# Mutating a nanobody against an actinomycete DNA topoisomerase

The target is an ATP-hydrolyzing DNA topoisomerase from Actinomycetota, or possibly one domain of it. The site is mostly helical, a hydrophobic patch bordered by polar and charged residues, many of them acidic.

Target sequence: MTDDVRRAKDRLLHNLRLQEHVFAGVAAALPRWLEVCGAVAESEDRADAVARVGALLDLDAEQATAVLDLQVRRFSRGERADIDEQLAELRQQIDAVDLGV

Starting nanobody: QVQLQESGGGLVQAGDSLRLSCAASGRTYIIGAVGWFRQAPGKEREFVAGIRWVGTKTHYADFVKGRFTISRDNVKNTVYLQMNSLKPEDTAVYYCAAGMFFSTIPRPEGNDYWGQGTQVTVSS

Computed backbone of the complex, before any changes:
């Protein structure tokens, strides 16, 4: 029981940190979407676009892939605020689980 | 990249309860929100309820009127729809859907991934 609870907590933290990592990449891209579009327009194919966006924003391939999957409407100021709010809530939840609260 | 699988549908009597489940697998870390939609024969798919993947925000269609409750188990990557006081008008195929990175998915076109659907039939 104690080991099962610890394993469940560890899986939750892992998933939350992974989600935070990817959402942070998206949050970094949203205010710079014109630069992102420019990098994509210069690319040869999807793999090149992932590499260029990653280099532009200092993101890994998973984060850059998530940026490429965004719909253009997601770059509006309201959508950016939603991502920022979700990221803040993710970080609060990670802290609460990590500290045992 | 994200797979959604509904379960828990069936045939019940008016006044009964059912709990639907939506199990998510694959790249679940890109999910912003999950919602339930339903489609009765000859009708358009309509929003039922939605929940943010992280945090506590929920949204309900007006016709729910407190009869349904959406909830989530982050360890199991599963979203639930508890449906109480079921009426014949609730008869439909119920779909779960997930939107990438964003908390609210009330319109069908605002969702990126869909399940196969589960039939709920409420007889009088």
């Amino acid at each position: 029981m104690t080991d099962d609870v610890r394993r469940a907590k560890d899986r939750l933290l892992h998933n939350l940190r992974l989600q935070e990592h990817v959402f942070a990449g998206v949050a970094a891209a949203l205010p710079r979407w014109l630069e992102v579009c420019g990098a994509v327009a210069e690319s040869e194919d999807r793999a090149d676009a992932v590499a260029r966006v990653g280099a532009l924003l200092d993101l890994d391939a998973e984060q850059a892939t998530a940026v490429l999957d965004l719909q253009v409407r997601r770059f509006s100021r309201g959508e950016r605020a939603d991502i920022d709010e979700q990221l803040a809530e993710l970080r609060q939840q990670i802290d609460a689980v990590d500290l045992g609260v | 990249q994200v797979q959604l699988q509904e379960s828990g549908g069936g045939l019940v009597q008016a006044g009964d309860s059912l709990r639907l489940s939506c199990a998510a697998s694959g790249r679940t870390y890109i999910i912003g929100a999950v919602g339930w939609f339903r489609q009765a024969p000859g009708k358009e798919r309509e929003f039922v309820a939605g929940i943010r993947w992280v945090g506590t925000k929920t949204h309900y269609a007006d016709f729910v009127k407190g009869r349904f409750t959406i909830s989530r188990d982050n360890v199991k990557n599963t979203v639930y729809l508890q449906m109480n006081s079921l009426k014949p008008e609730d008869t439909a195929v119920y779909y779960c859907a997930a939107g990438m990175f964003f908390s609210t998915i009330p319109r069908p076109e605002g969702n990126d991934y869909w399940g196969q659907g589960t039939q709920v039939t409420v007889s009088s």

Residues are numbered sequentially along each chain, not by an antibody scheme. All structures and changes in binding described here are computed, not measured.

At the start, the nanobody's CDR3 sets F101 against target V22, F23, V26, A66 and L70, while its neighbour M100 lies on target D69. In CDR1, R27 and Y29 engage target E62. In CDR2, R52 and K57 face the acidic stretch formed by target D82, E85 and E89. This design is the first reference, and each mutant is made from, and compared with, the best design so far.

## 1. Y29->W and I31->P

Predicted affinity falls with Y29->W and I31->P. In the reference CDR1, Y29 rests against target L18, Q19 and V22 and hydrogen-bonds to E62, while the backbone of binder I31 bonds to target Q19. The mutant cannot be placed reliably. Proline restricts the backbone and removes its amide hydrogen, so it may distort the loop, but the two mutations are not separated.

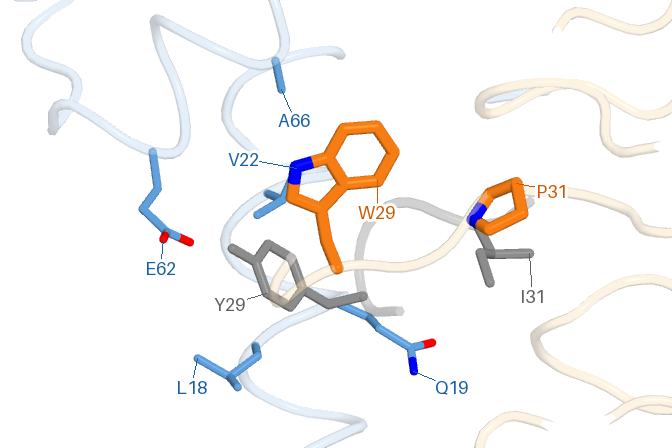
Y29->W and I31->P near target L18, Q19, V22, E62 and A66, with old side chains gray, new ones orange and target residues blue. These views use one predicted model apiece and draw its polar contacts as dashes; the text goes by what most predictions agree on, which may be fewer bonds.

## 2. R52->N and F101->L

R52->N with F101->L leaves predicted affinity about the same. Binder N52 trades salt bridges to target D82, E85 and E89 for a hydrogen bond to E89, and the smaller L101 keeps only the F23 and V26 side of the target patch. New contacts may compensate, including a salt bridge from binder K57 to target E89.

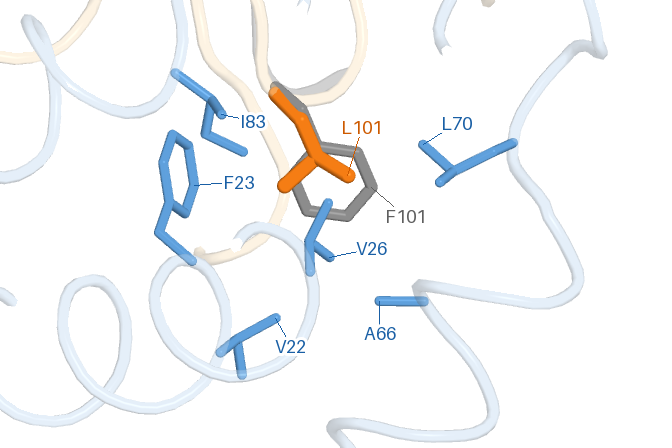
F101->L among target V22, F23, V26, A66, L70 and I83.

## 3. W53->S and N111->L

After W53->S and N111->L, predicted affinity holds steady. Binder W53 only grazes target Q19, whereas serine hydrogen-bonds to it, and binder L111 just reaches target R73. The backbone bond from binder F101 to target Q86 is lost, so small gains and losses may cancel.

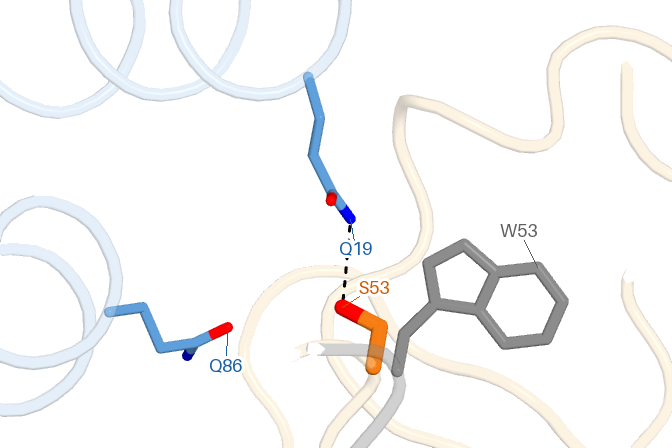
W53->S beside target Q19 and Q86.

## 4. G55->S and K57->N

The CDR2 mutations G55->S and K57->N make no real difference to predicted affinity. Binder S55 settles against target E89, while N57 gives up the lysine's salt bridge to target E85. That bridge seems dispensable here, perhaps because binder R52 also pairs with that glutamate.

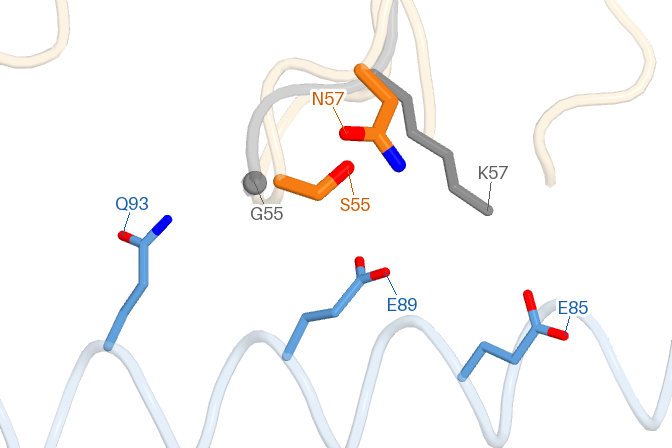
G55->S and K57->N facing target E85, E89 and Q93.

## 5. I31->P and G110->N

Combining I31->P with G110->N makes predicted affinity fall. No dependable complex emerges, so the fate of the backbone bond to target Q19 is unknown. A second loss involving proline casts suspicion on it, although asparagine might also crowd target R73 and R74, which binder G110 lightly brushes.

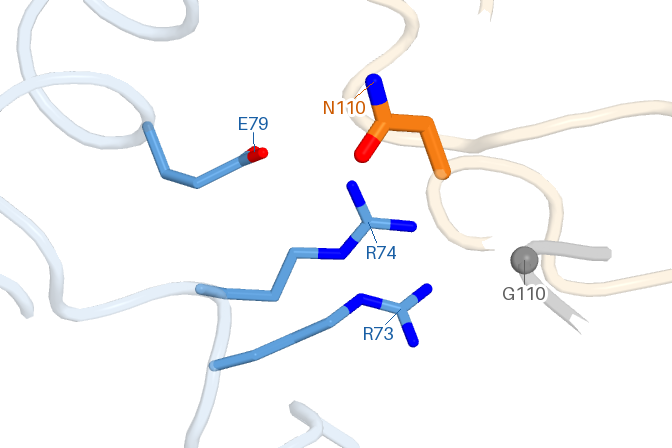
G110->N near target R73, R74 and E79.

## 6. F101->Y and G110->A

Predicted affinity is essentially unchanged by F101->Y and G110->A. The more polar Y101 lies against target V22, A66 and D69, and binder F102 takes over target F23 and V26. The neighbouring ring apparently keeps the patch covered. Binder A110 remains marginal, close to target R73.

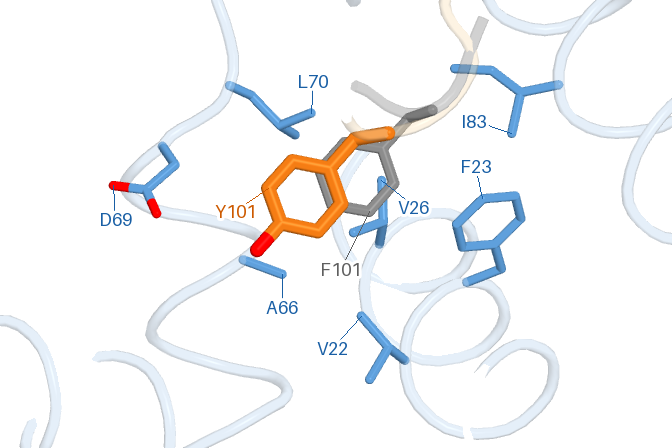
F101->Y with target V22, F23, V26, A66, D69, L70 and I83.

## 7. I31->V and F101->Y

I31->V together with F101->Y also leaves predicted affinity level. Binder V31 preserves the bond to target Q19, as one might expect of a main-chain interaction. Binder Y101 covers target V22, F23 and A66, and binder F102 again picks up target V26.

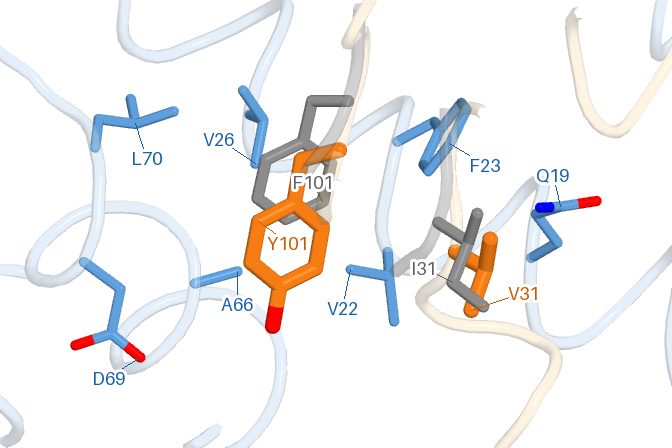
F101->Y and I31->V near target Q19, V22, F23, V26, A66, D69 and L70.

## 8. R27->P and F101->K

With R27->P and F101->K, predicted affinity falls sharply. The mutations remove the salt bridge to target E62 and the aromatic ring on the hydrophobic patch, and the mutant's placement is uncertain. Burying a lysine there would probably be costly, though proline in CDR1 may contribute too.

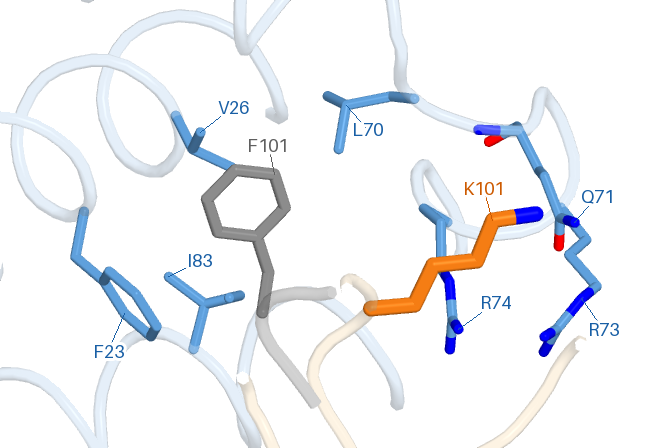
F101->K, overlaid on the reference pose, with target F23, V26, L70, Q71, R73, R74 and I83.

## 9. S103->K and D112->T

S103->K and D112->T produce no clear shift in predicted affinity. Binder K103 loses the serine's hydrogen bonds to target D82, instead lying along it and bonding to the backbone of target G78. Binder T112 loses a faint contact with target Q71. CDR3 also rearranges, with M100 moving onto target F23 and V26 as binder F101 leaves target V22 and F23.

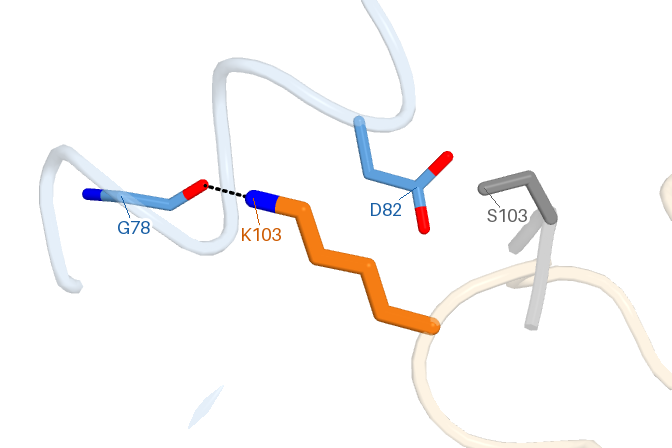
S103->K beside target G78 and D82, with the old binder overlaid on the new pose.

## 10. I30->F and M100->N

Predicted affinity falls on making I30->F and M100->N. In the reference, binder I30 skims target V22 and F23, and binder M100 leans on target D69. Extra bulk in CDR1 or a short polar side chain in CDR3 could be responsible, but the modelled complex is too uncertain to say.

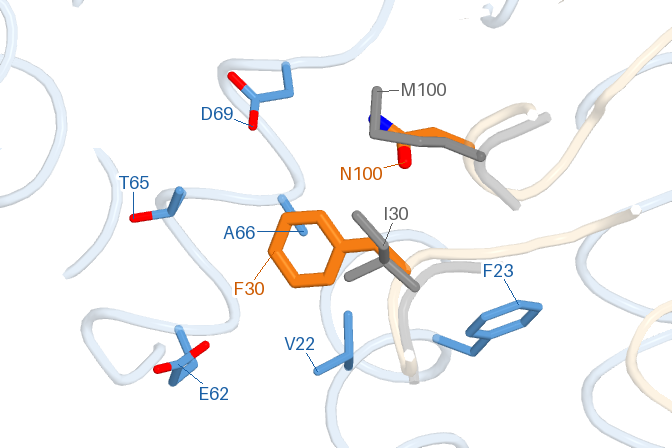
I30->F and M100->N near target V22, F23, E62, T65, A66 and D69.

## 11. R27->K and S103->G

The pair R27->K and S103->G leaves predicted affinity much as it is. Binder K27 no longer forms a salt bridge with target E62, and binder G103 keeps only the backbone bond to target D82. Neither lost side-chain interaction appears essential.

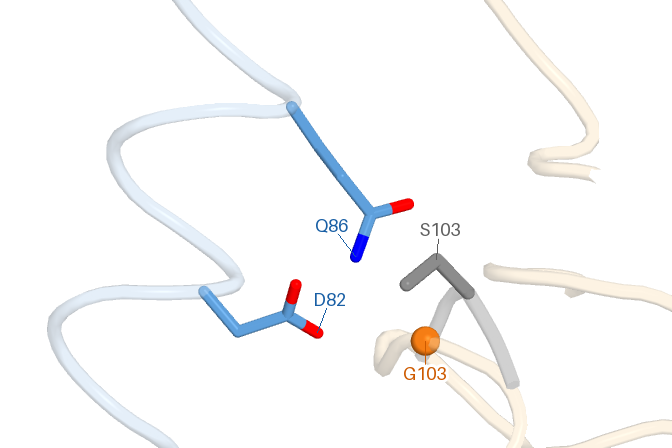
S103->G beside target D82 and Q86.

## 12. S103->K and I105->A

Predicted affinity rises sharply with S103->K and I105->A, and this mutant becomes the reference. Binder K103 lies along target D82 and retains the backbone bond to it. Binder M100 leaves target D69 for F23, V26 and I83, a more natural setting for methionine, while binder F101 withdraws from target V22 and F23.

Mutant 9 shows a similar rearrangement without a gain, so lysine is probably not the whole explanation. The retained backbone bond, the reach to target I83 or keeping binder D112 may matter. Neither I105 nor A105 makes a steady target contact, so any effect of alanine is presumably on loop shape.

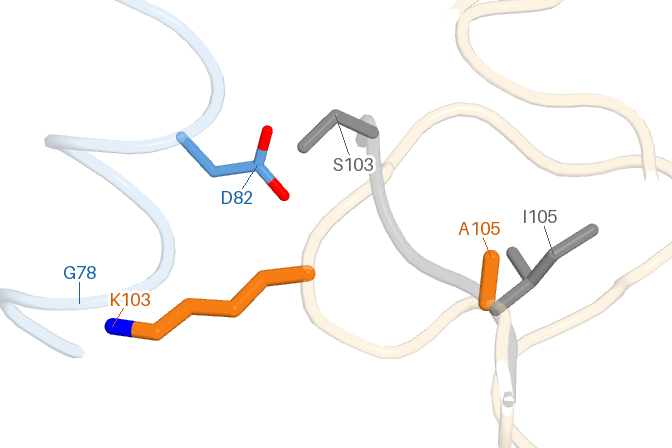
S103->K and I105->A with target G78 and D82, the old binder overlaid on the new pose.

## 13. R52->N and G110->N

R52->N and G110->N bring a steep fall in predicted affinity. Binder N52 loses the salt bridge to target E85 and the contact with Q86, and binder N110 loses a backbone bond to target R74. Binder M100 also slips off target I83, and new salt bridges elsewhere do not compensate. Since R52->N is tolerated in mutant 2, losing glycine's flexibility is a plausible cause, though the reference has since changed.

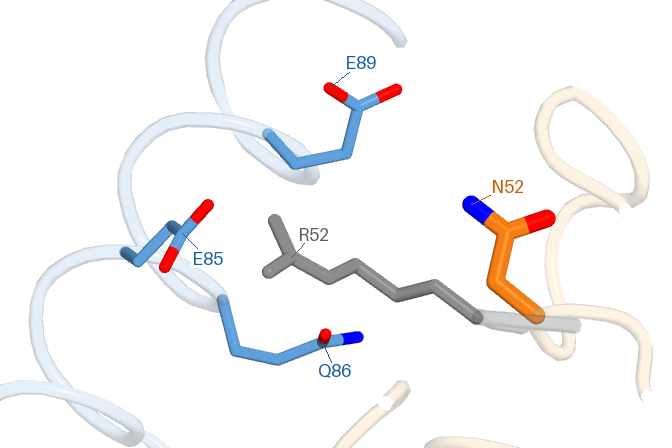
R52->N facing target E85, Q86 and E89.

## 14. Y29->W and W53->K

With Y29->W and W53->K, predicted affinity rises, and both are carried forward. Binder W29 still meets target L18 and Q19 but loses V22 and E62, while binder K53 only approaches target N15 and Q19. These contacts do not explain the gain. Added positive charge may suit the acidic target.

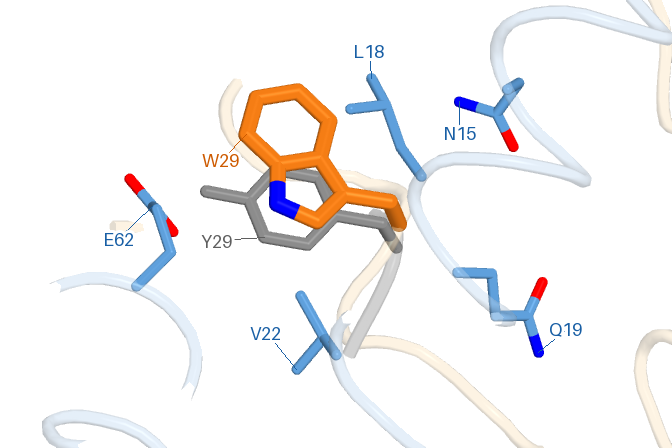
Y29->W near target N15, L18, Q19, V22 and E62.

## 15. G32->S and N111->A

Predicted affinity falls a long way after G32->S and N111->A. Binder S32 gains contact with target F23 and a hydrogen bond to Q86, but may intrude on binder M100, which uses both. Binder A111 loses the asparagine's bond to the backbone of target D69. That bond is absent from the starting design, which could explain why mutant 3 tolerates a change here.

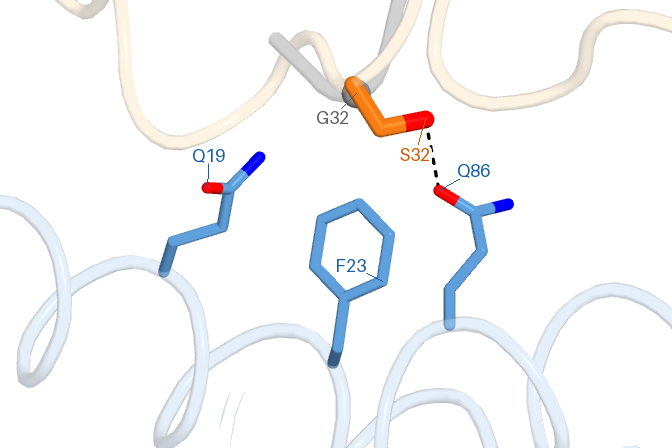
G32->S among target Q19, F23 and Q86.

## 16. W29->Y and M100->I

W29->Y with M100->I causes a large fall in predicted affinity. Binder Y29 regains its hydrogen bond to target E62. Binder I100, however, sits on target D69, giving up methionine's contacts with target F23, V26 and I83 and its backbone bond to Q86. A shorter, branched side chain may be unable to reach into the patch.

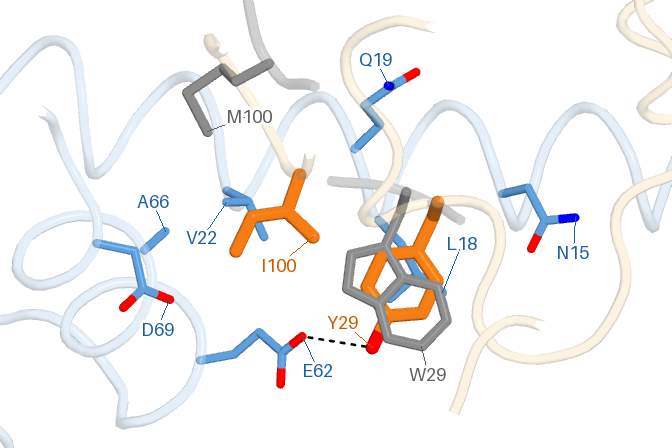
W29->Y and M100->I with target N15, L18, Q19, V22, E62, A66 and D69.

## 17. M100->V and F101->R

With M100->V and F101->R, predicted affinity again falls steeply, and no trustworthy binding mode is found. In the reference, binder M100 fills the patch while F101 lies against target L70, R74, D82 and I83. Valine probably lacks the reach, and arginine would bring positive charge close to target R74, so either could be harmful.

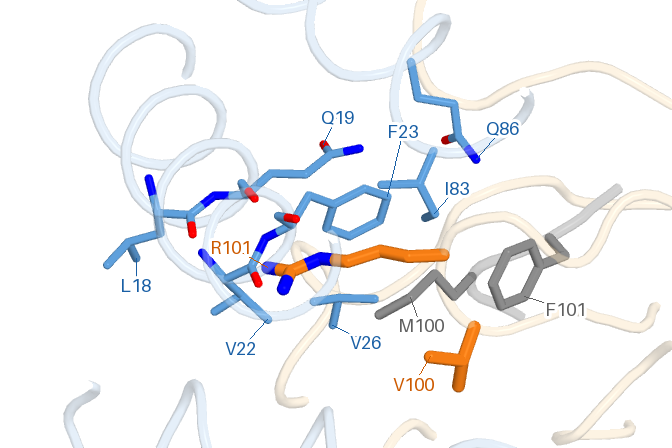
F101->R and M100->V, overlaid on the reference pose, with target L18, Q19, V22, F23, V26, I83 and Q86.

## 18. T28->N and W29->Y

Predicted affinity rises with T28->N and W29->Y, making this the new reference. Binder N28 drops a hydrogen bond to target N15, while binder Y29 recovers contact with target V22 and the hydrogen bond to E62. Tyrosine's hydroxyl suits that carboxylate, though its contribution is not isolated. The result also points to M100->I as the likelier problem in mutant 16.

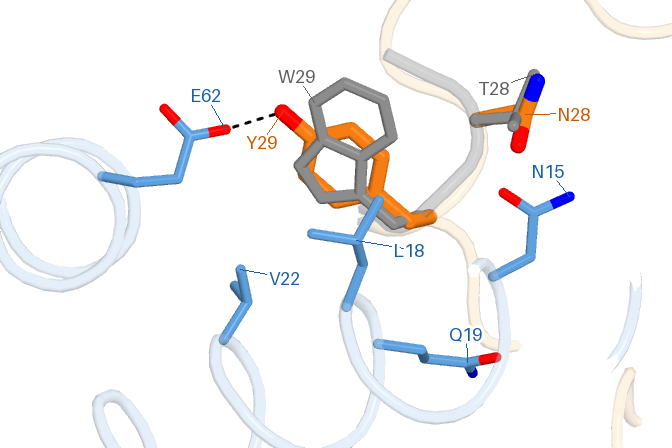
W29->Y and T28->N near target N15, L18, Q19, V22 and E62.

## The final design

Mutant 18 is the best overall, differing from the start by T28->N, W53->K, S103->K and I105->A. Its predicted affinity is far higher than the starting nanobody's, and its interface is modelled with confidence.

Final sequence: QVQLQESGGGLVQAGDSLRLSCAASGRNYIIGAVGWFRQAPGKEREFVAGIRKVGTKTHYADFVKGRFTISRDNVKNTVYLQMNSLKPEDTAVYYCAAGMFFKTAPRPEGNDYWGQGTQVTVSS

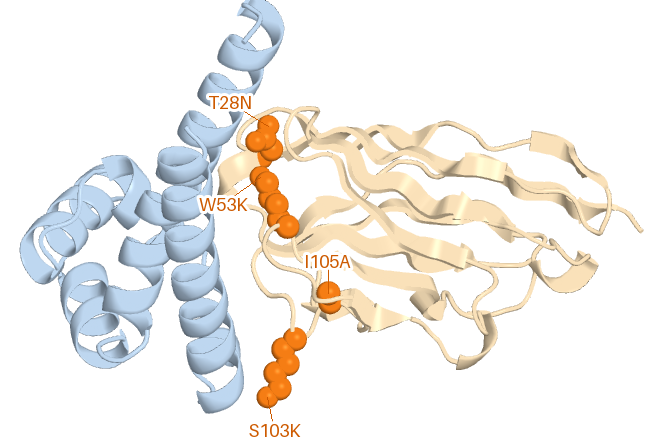
The final complex, with the target pale blue, the binder pale orange and side chains that differ from the start as orange spheres.

## What this target wants from a binder

The predictions favor a hydrophobic CDR3 core, with flexible M100 on target F23, V26 and I83, and aromatic F101 beside target L70, R74 and I83. Backbone bonds surround it, from binder 100 to target Q86, binder 102 and 103 to target D82, and binder 109 and 110 to target R73 and R74. Binder K103 and A105 are favored as a pair.

At the rim, the preferred design has an aromatic hydrogen-bond donor, Y29, spanning target L18, Q19, V22 and E62. Its basic residues pair with target acids, R27 with E62 and both R52 and K57 with E85, although individual salt bridges can be spared in the starting design.

The predictions disfavor mutants with charge at binder 101, short polar or branched residues at 100, proline at 27 or 31, asparagine at 110, or serine at 32 combined with alanine at 111. Because every mutation comes with a partner, these single-position preferences remain inferences.